An antibody Fv against antibiotic biosynthesis monooxygenase

An arginine flanked by two valines marks this site on antibiotic biosynthesis monooxygenase. It lies on a strand that offers charged side chains, hydrophobic ones and backbone hydrogen bonds, with helices close by. Every structure and outcome here was computed, and none was measured.

The target sequence was: MVIIYAEIDVDPAGQHETLANSVAFANESLGERGCIGYLFTLDSQKPGLMYVLERWENDEDLEAHMHTARSADFAKWMTGVARKVRVNRYTVSDDKSDSFRQASTELMGDSVET

The starting Fv was: VH: QVQLVQSGAEVKKPGASVKVSCKASGYISFFYSINWVRQAPGQGLEWMGWINPHWDLKNYAQKVQGRVTMTADTSTSTAYMDLRSLRSDDTAVYYCARLPGIFTTHNVDESFVWGQGTTVTVSS VL: DIVMTQTPLSLSVTPGQPASISCKSSQSEDEGFSFDDVYWYLQKPGQPPQLLIYEVSNRVSGVPDRFSGSGSGTDFTLKISRVEAEDVGIYYCMQDYNQTLTFGQGTKVEIK

Here is the predicted structure of the unmutated complex.
Amino acid sequence: MVIIYAEIDVDPAGQHETLANSVAFANESLGERGCIGYLFTLDSQKPGLMYVLERWENDEDLEAHMHTARSADFAKWMTGVARKVRVNRYTVSDDKSDSFRQASTELMGDSVET
Amino acid sequence: QVQLVQSGAEVKKPGASVKVSCKASGYISFFYSINWVRQAPGQGLEWMGWINPHWDLKNYAQKVQGRVTMTADTSTSTAYMDLRSLRSDDTAVYYCARLPGIFTTHNVDESFVWGQGTTVTVSS
Amino acid sequence: DIVMTQTPLSLSVTPGQPASISCKSSQSEDEGFSFDDVYWYLQKPGQPPQLLIYEVSNRVSGVPDRFSGSGSGTDFTLKISRVEAEDVGIYYCMQDYNQTLTFGQGTKVEIK
């Protein structure tokens, strides 16, 4: 799984319009192959600060997304409204959410000890 | 390691153009910007602009706006800076560099690197 | 465009003594959230610039801990706790702001 984390610095006066346009882009991207999640939000305390969290099944699907004309148009539009976008790309090999499921199974008891 | 290798020195007359190349090795990232910075003899560093090769996004310094074109060929990992209508005060060492742009990263293991420089001399 | 003003422009230091370089940005602080986008470079004679400090205060791997960066808002400082002969060169601050990069004028550091 690949995670994109980004921080976007925009003019606070336009932050809600920027958010709305970005959410529209995200909603269309959810229909693409390998897109698990795509979230834009505003910081509750720091005017002009936006966050992005993307989840992709693999690098290939993420790169296919980034090569689309729609992504290029969005990136170009973003350069017109954002002063800076700081982006990190992470490859995630381990999902430890099952530790909660294992603990819940032990609490529920006896479902089967085989 | 990341390396940037630039084309060789050039001597030009006023009114000509120059095209400097910058070949990158070891880069894969979409959030990669190539910046161009020049340094006239005995002077400080002057930023000229940046290009994001993958989306062909660019921003030029006001001083060179209208005379500069930055391009890239992702298939050869090579960026280009074309400066037109050369003047004697364009005499400088021209660097390509991996510097911040509109899109950057917090991952410091990616080297911020400079090419070796390309000397451009503009004389009549 | 912003202006980065460095002081001093020249500094002559006895070996082993501290040095301090100031950089002031013309950026307005009332424009909302901004990243800490100030960088420090050393250019040794005949070489391209080398990054020392990124994002105000973070040393690049391999840079000696005698180099430290600090600052916030519009005022930033590079300190060298004990200047050595290998530290000679021209130091530049740089700010990444609103899709443009701006270098300070440079500070020449020499050993006296």
């Amino acid at each position: 799984m690949v995670i994109i984390y980004a921080e976007i610095d925009v003019d606070p006066a336009g932050q809600h319009e920027t958010l709305a346009n970005s959410v529209a882009f995200a909603n269309e991207s959810l229909g693409e192959r390998g897109c698990i999640g795509y979230l834009f939000t505003l910081d509750s305390q720091k005017p002009g600060l936006m966050y992005v969290l993307e989840r992709w099944e693999n690098d290939e699907d993420l790169e296919a997304h980034m090569h689309t004309a729609r992504s290029a148009d969005f990136a170009k539009w973003m350069t017109g409204v954002a002063r800076k976008v700081r982006v990190n790309r992470y490859t995630v090999s381990d999902d430890k959410s099952d530790s909660f499921r294992q603990a819940s199974t032990e609490l529920m008891g006896d479902s089967v000890e085989t | 390691q990341v390396q940037l290798v630039q084309s060789g020195a050039e001597v030009k007359k006023p009114g000509a153009s120059v095209k400097v190349s910058c070949k990158a090795s070891g880069y894969i990232s979409f959030f990669y910007s190539i910046n161009w910075v020049r340094q006239a003899p005995g002077q400080g560093l002057e930023w000229m602009g940046w290009i994001n090769p993958h989306w062909d996004l660019k921003n030029y310094a006001q001083k060179v706006q209208g005379r500069v074109t930055m391009t890239a060929d992702t298939s050869t990992s090579t960026a280009y800076m074309d400066l037109r209508s050369l003047r004697s005060d364009d005499t400088a060492v021209y660097y390509c560099a991996r510097l911040p742009g509109i899109f950057t990263t917090h991952n410091v293991d990616e080297s911020f690197v400079w090419g070796q420089g390309t000397t451009v001399t503009v004389s009549s | 465009d912003i202006v980065m003003t460095q002081t001093p422009l020249s500094l002559s230091v006895t070996p082993g003594q501290p040095a301090s370089i100031s950089c002031k940005s013309s950026q307005s602080e009332d424009e909302g959230f901004s990243f800490d986008d100030v960088y420090w470079y050393l250019q040794k004679p005949g070489q391209p610039p080398q990054l020392l400090i990124y994002e105000v205060s973070n040393r690049v791997s391999g840079v000696p801990d005698r180099f430290s960066g600090s600052g916030s808002g519009t005022d930033f400082t590079l300190k060298i706790s004990r200047v050595e002969a290998e530290d000679v060169g021209i130091y530049y601050c740089m700010q990444d702001y609103n899709q443009t990069l701006t270098f300070g004028q440079g500070t020449k550091v020499e050993i006296k």

H: and L: mark the binder's heavy and light chains, and unprefixed residues belong to the target. Numbering is sequential along each chain and follows no antibody scheme.

At the start, CDR-H1 and CDR-H2 lay against the helical surface around Met66 and Ala75, while CDR-H3 paired with the backbone of Val85 and Val87. The light chain met the charges, with L:Glu55 on that arginine, Arg86, and L:Asp37 on Lys84. Each mutant was compared with the working design, the best one up to that point.

H:Gly101Glu was predicted to be detrimental to binding. Like the glycine, this CDR-H3 glutamate only grazed Lys84, and L:Gln99 lost its hydrogen bond to the Ala82 backbone. The loop may have paid for a charged side chain without earning a salt bridge.

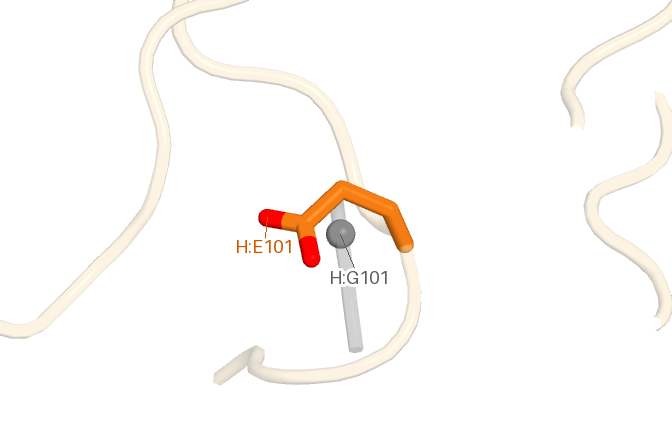
H:Gly101Glu, with no target residue near enough to draw; close-ups show old side chains in gray, new ones in orange and target residues in blue. In every panel, a dashed line is a polar contact in that particular model; a bond that most other predictions lack is treated as absent in the text.

With H:Phe31Leu/H:Thr104Asp/L:Glu55Asn, binding was expected to be comparable. The leucine kept Met66 but let go of Ile4 and Val87, the aspartate lost the threonine's backbone pairing, and the asparagine gave up the Arg86 salt bridge. New packing elsewhere, on Met78, Asp9 and Ile8, may have compensated.

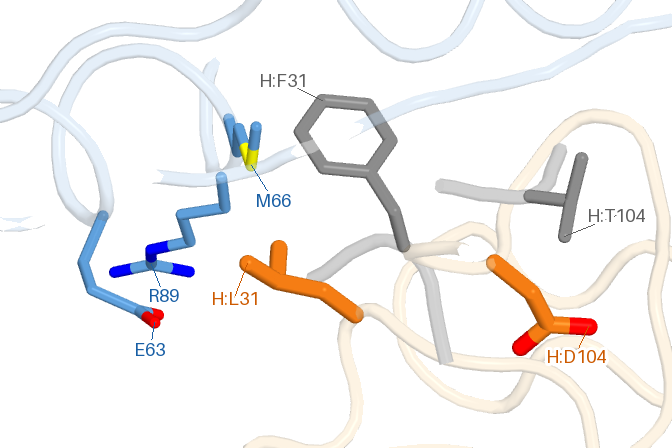
H:Phe31Leu and H:Thr104Asp with Glu63, Met66 and Arg89, the old binder laid onto the new pose.

For H:Leu57Ile/H:Ile102Trp/L:Tyr97Val, the prediction in a word was neutral. In CDR-H2, the isoleucine held Ala75 and Lys76 and added Thr79, while the tryptophan added Lys84 to its predecessor's contacts. H:Phe103 came off Thr79, and the valine lost the tyrosine's faint touch on Arg83. The contacts seemed mostly to have been redistributed.

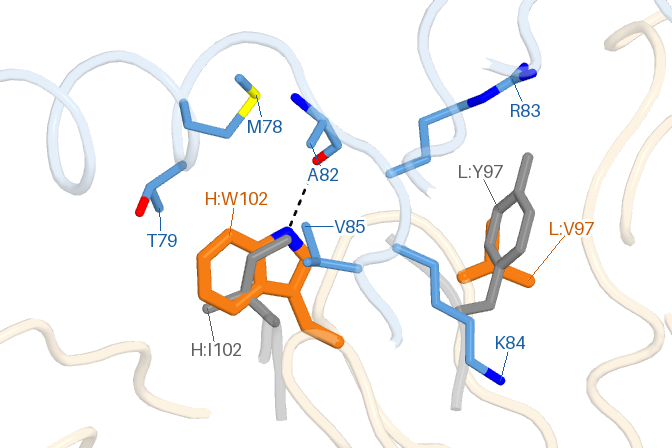
H:Ile102Trp and L:Tyr97Val with Met78, Thr79 and Ala82 through Val85.

H:Ile102Leu was predicted to benefit binding and became the working design. Both isomers packed on Thr79 and Val85, so the contacts did not explain the gain. Leucine branches farther from the backbone, which perhaps suited this spot between helix and strand.

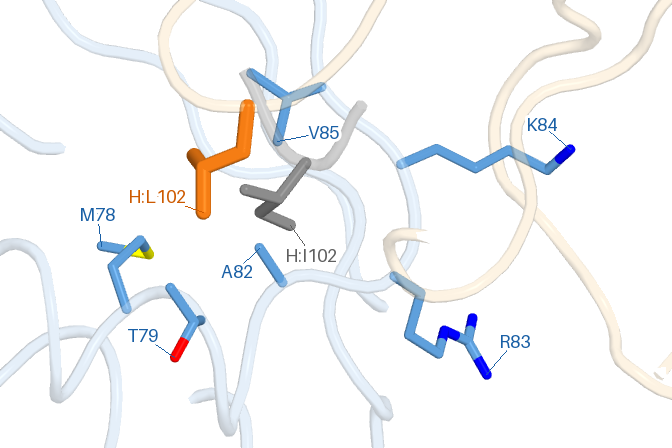
H:Ile102Leu with Met78, Thr79 and Ala82 through Val85.

With H:Phe31Tyr, modelled binding was far poorer. The phenylalanine had packed on Met66 and Val87, whereas the tyrosine kept Met66, left Val87 and hydrogen-bonded to Glu63. Since the earlier leucine had also left Val87 with no net penalty, I suspect the trouble was a hydroxyl in a largely nonpolar place.

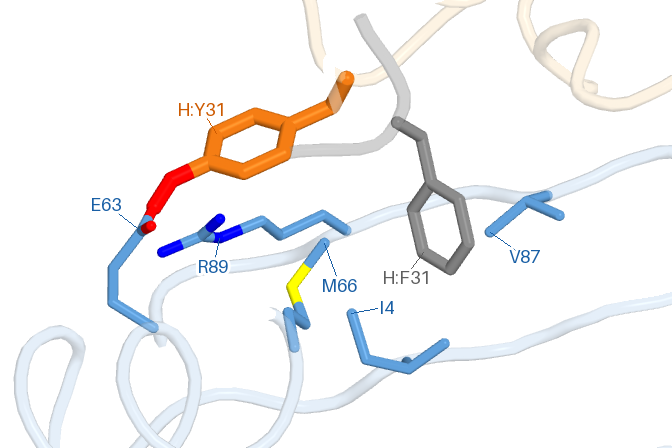
H:Phe31Tyr with Ile4, Glu63, Met66, Val87 and Arg89.

H:Thr105Asn/L:Phe33His/L:Phe35Met came out worse in the prediction. The asparagine gained a hydrogen bond to Asn88, and the histidine traded Arg83 and Lys84 for Asp9. L:Phe35 in CDR-L1 had spread across Glu7, Asp9, Leu49 and Lys84 through Arg86, but methionine made no lasting contact. That was the likeliest cost, though it was not isolated.

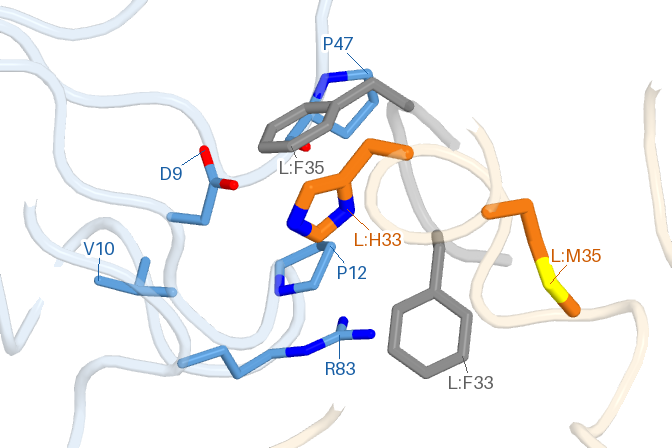
L:Phe35Met and L:Phe33His with Asp9, Val10, Pro12, Pro47 and Arg83, the old binder laid onto the new pose.

H:Thr104Glu was computed to be beneficial for binding and was carried forward. The threonine by then only brushed Val87, and the glutamate did the same. An acid could suit the nearby Lys84 and Arg86, but no contact at this stage accounted for the improvement.

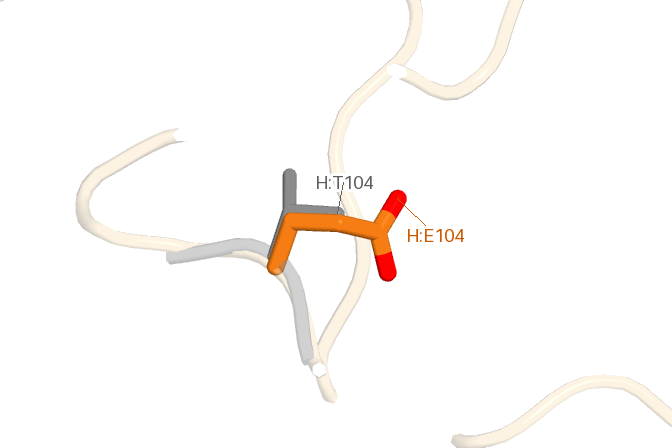
H:Thr104Glu, with no target residue near enough to draw.

Making H:Tyr27Phe/H:Phe30Ile/L:Phe33Trp gave poorer predicted binding. Neither ring at H:27 engaged the target. H:Phe30 had covered Leu62, Glu63, Met66 and Arg89, of which isoleucine kept only Met66, and the tryptophan merely skimmed Asp9 and Arg83 where phenylalanine had packed. H:His106 also lost a backbone hydrogen bond to Asn88. Thinner packing by both chains was a plausible cause.

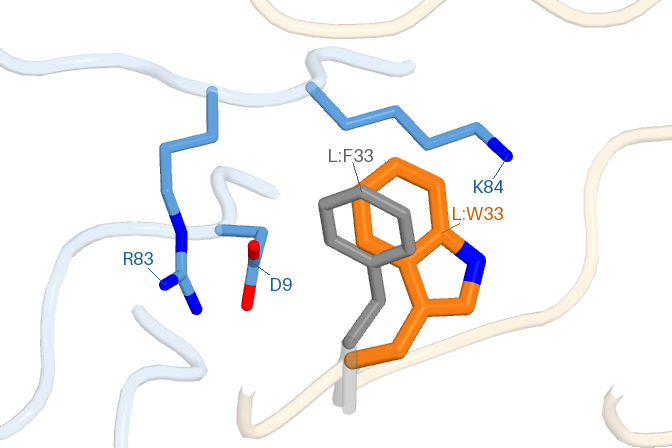
L:Phe33Trp with Asp9, Arg83 and Lys84.

For H:His106Asp/L:Gly32Arg/L:Val60Phe, the computed verdict was better, and all three entered the working design. The aspartate surrendered the histidine's packing on Arg86 and its hydrogen bonds along the strand, but H:Gly101 and H:Leu102 formed backbone bonds to Lys84 and Val85. H:Phe103 moved from Ala75 and Thr79 onto Val85.

In CDR-L1, where glycine had hardly touched Arg83, the arginine made a salt bridge with Asp9, bonded to the Val10 backbone and packed on Pro12, despite the like charge of Arg83 nearby. L:60 stayed clear of the target. The arginine's reach and the rearranged strand pairing were both credible explanations, and this mutant could not separate them.

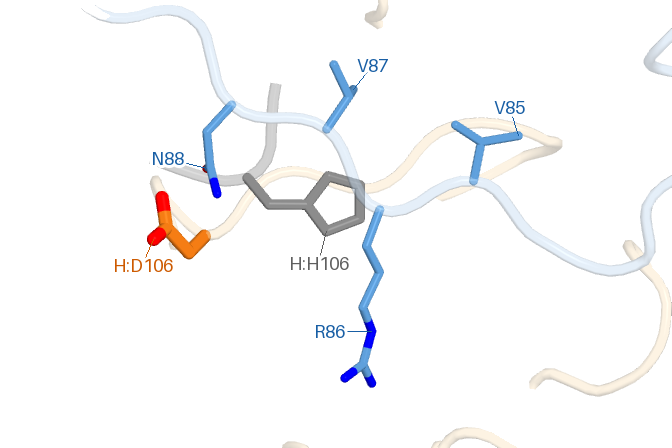
H:His106Asp with Val85, Arg86, Val87 and Asn88.

H:Trp55Phe was predicted to be neutral for binding. The smaller CDR-H2 ring lost the packing and backbone hydrogen bond at Met66, kept Ala72 and Ala75, and picked up Ser71. Elsewhere, H:Glu104 gained a salt bridge with Lys84. The indole's hydrogen bond appeared dispensable with another aromatic ring against the helix.

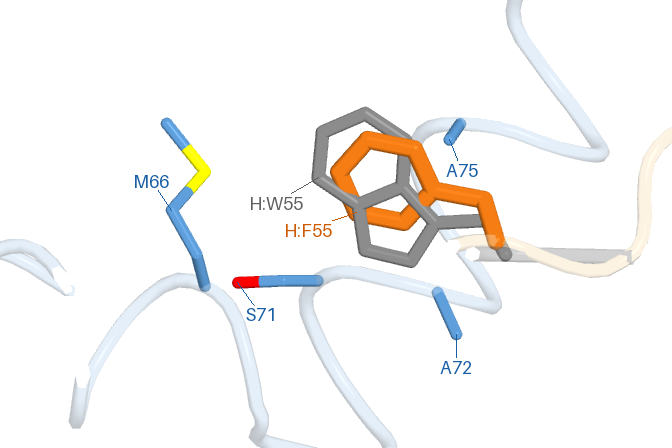
H:Trp55Phe with Met66, Ser71, Ala72 and Ala75.

With H:Asp106Leu/L:Phe35Trp/L:Gln99Glu, binding was expected to be poorer. The leucine packed on Tyr5, Glu7 and Arg86 through Asn88, far more than aspartate had touched. However, the pose shifted, both new light-chain residues lost steady contact, and H:Phe30 left Met66 and His67. L:Gln99 had bonded to the backbone of Thr79, Ala82 and Arg83, and glutamate lacks its side-chain amide donor, which may have contributed.

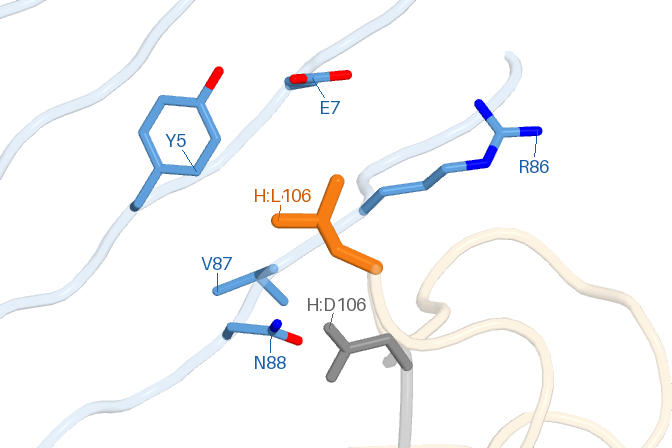
H:Asp106Leu with Tyr5, Glu7, Arg86, Val87 and Asn88.

H:Leu57His was, in brief, predicted to be far worse. Histidine kept the packing on Ala75 and Lys76 and even added a hydrogen bond to the Ala72 backbone, while L:Asp37 lost a salt bridge it had formed with Arg86. The local contacts did not explain so large a drop. Given that isoleucine had been tolerated, this helix face may prefer an aliphatic partner to a polar ring.

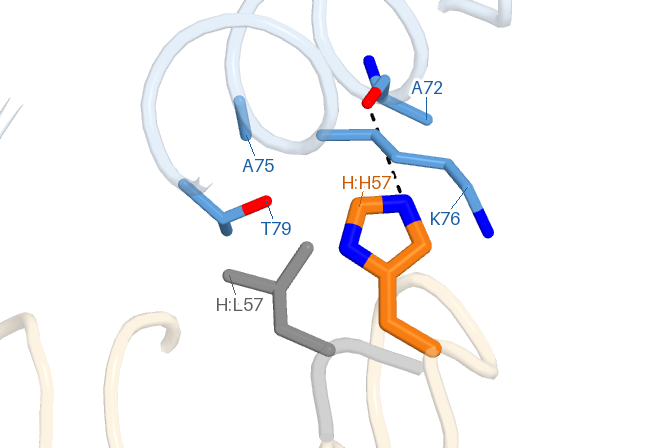
H:Leu57His with Ala72, Ala75, Lys76 and Thr79.

H:Phe103Trp/L:Arg32Leu/L:Asp96Asn was computed to be strongly detrimental to binding. The tryptophan added Ala75 and Met78 to the two valines, but the leucine lost all of the arginine's contacts and the asparagine lost a salt bridge to Lys84. L:Asp37 switched from Arg86 to Lys84, and H:Gly101 lost its backbone bond. Removing two paired charges probably mattered, although the bulkier ring could have shared the blame.

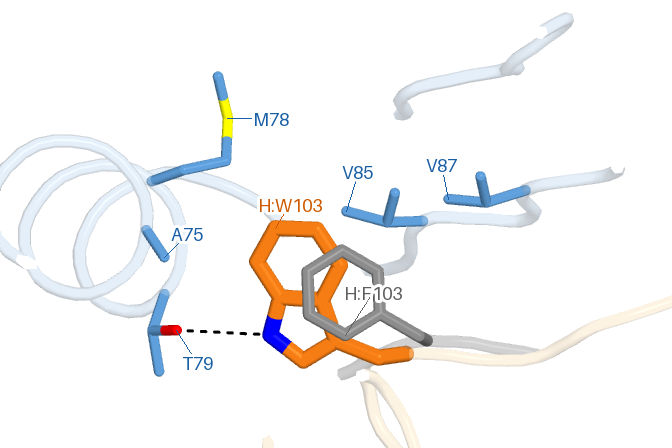
H:Phe103Trp with Ala75, Met78, Thr79, Val85 and Val87.

L:Phe35Tyr left predicted binding comparable. The tyrosine stayed on Arg86 and exchanged packing on Glu7, Asp9 and Lys84 for a hydrogen bond to Glu7. Unlike the site around H:31, this charged surface seemed to accept a hydroxyl at an even trade.

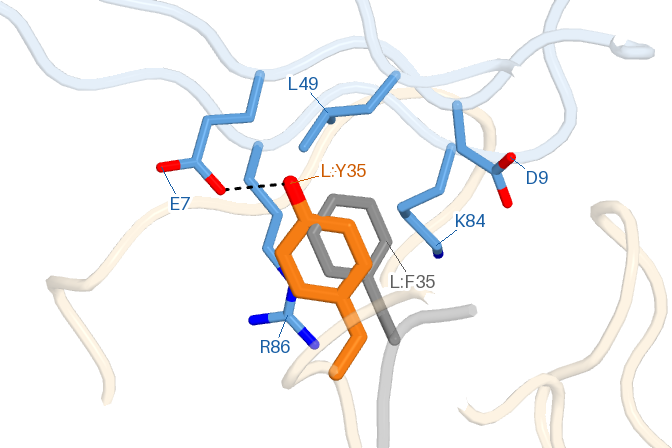
L:Phe35Tyr with Glu7, Asp9, Leu49, Lys84 and Arg86.

For H:Glu104Asp/H:Asp106Trp/L:Tyr97Leu, the prediction was much worse. H:Glu104 had by then acquired backbone bonds to Val85 and Val87 and a salt bridge with Arg86, all of which aspartate retained. The tryptophan packed broadly, as leucine had at H:106, yet H:Leu102 left Met78, H:Phe103 left Val87 and L:Asp37 left Arg86. The change at L:97 also removed a hydrogen bond to Arg83. Bulk at H:106 may have unsettled the other contacts.

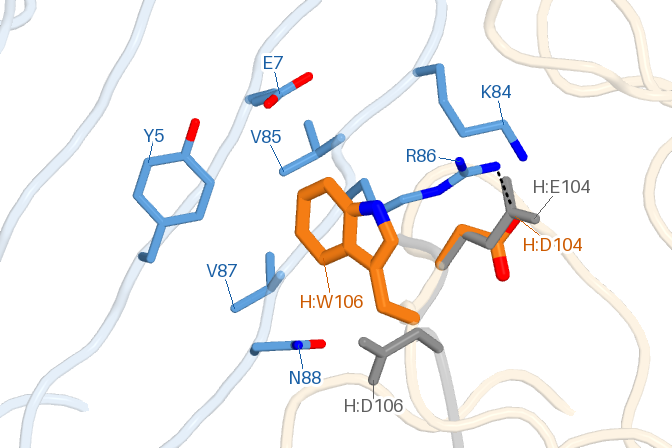
H:Glu104Asp and H:Asp106Trp with Tyr5, Glu7 and Lys84 through Asn88.

H:Phe30Leu/L:Phe35Leu/L:Tyr97His was expected to be detrimental to binding. The heavy-chain leucine lost Met66 and His67, the light-chain leucine kept only Asp9, and the histidine lost the hydrogen bond to Arg83. The shorter side chains apparently fell short of their partners, though none could be singled out.

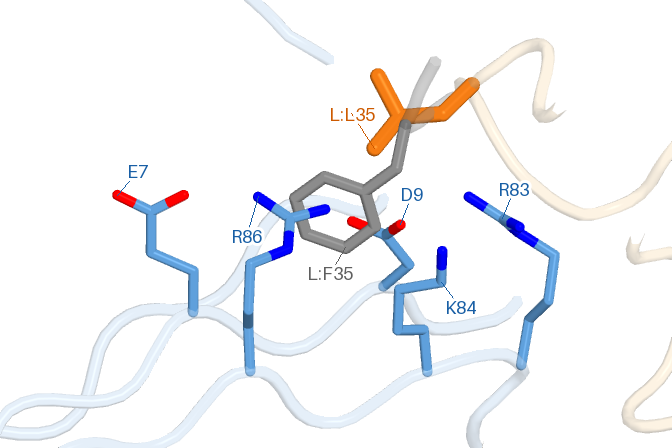
L:Phe35Leu with Glu7, Asp9, Arg83, Lys84 and Arg86.

The best design overall carried H:Ile102Leu/H:Thr104Glu/H:His106Asp/L:Gly32Arg/L:Val60Phe. It was predicted to bind far better than the start, with a confidently modelled interface.

Its sequence was: VH: QVQLVQSGAEVKKPGASVKVSCKASGYISFFYSINWVRQAPGQGLEWMGWINPHWDLKNYAQKVQGRVTMTADTSTSTAYMDLRSLRSDDTAVYYCARLPGLFETDNVDESFVWGQGTTVTVSS VL: DIVMTQTPLSLSVTPGQPASISCKSSQSEDERFSFDDVYWYLQKPGQPPQLLIYEVSNRFSGVPDRFSGSGSGTDFTLKISRVEAEDVGIYYCMQDYNQTLTFGQGTKVEIK

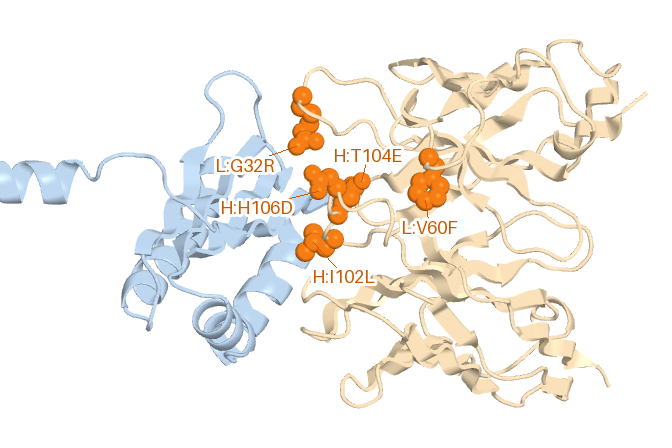
The whole final complex, with the target pale blue, the binder pale orange and side chains that differ from the start as orange spheres.

The predictions favored a CDR-H3 paired with the backbone of the Lys84 to Val87 strand, with leucine at H:102 between Thr79 and Val85, phenylalanine at H:103 on the valines and glutamate at H:104. Over the helices they favored nonpolar cover: phenylalanines at H:30 and H:31 on Met66, an aromatic at H:55 and an aliphatic residue at H:57. The preferred light chain matched charges, with acids at L:37 and L:55 for Arg86, an acid at L:96 for Lys84 and arginine at L:32 for Asp9. It also kept phenylalanine or tyrosine at L:35, tyrosine at L:97 and glutamine at L:99. Apart from L:35, these light-chain preferences rested on contacts and combined changes.

The clearest things to avoid were tyrosine at H:31, histidine at H:57 and glutamate at H:101. Aliphatic residues at H:30 or L:35 and large hydrophobic ones at H:106 also fared poorly, though only in combinations. An added hydrogen bond or broader packing at one position often came with weaker predicted binding overall.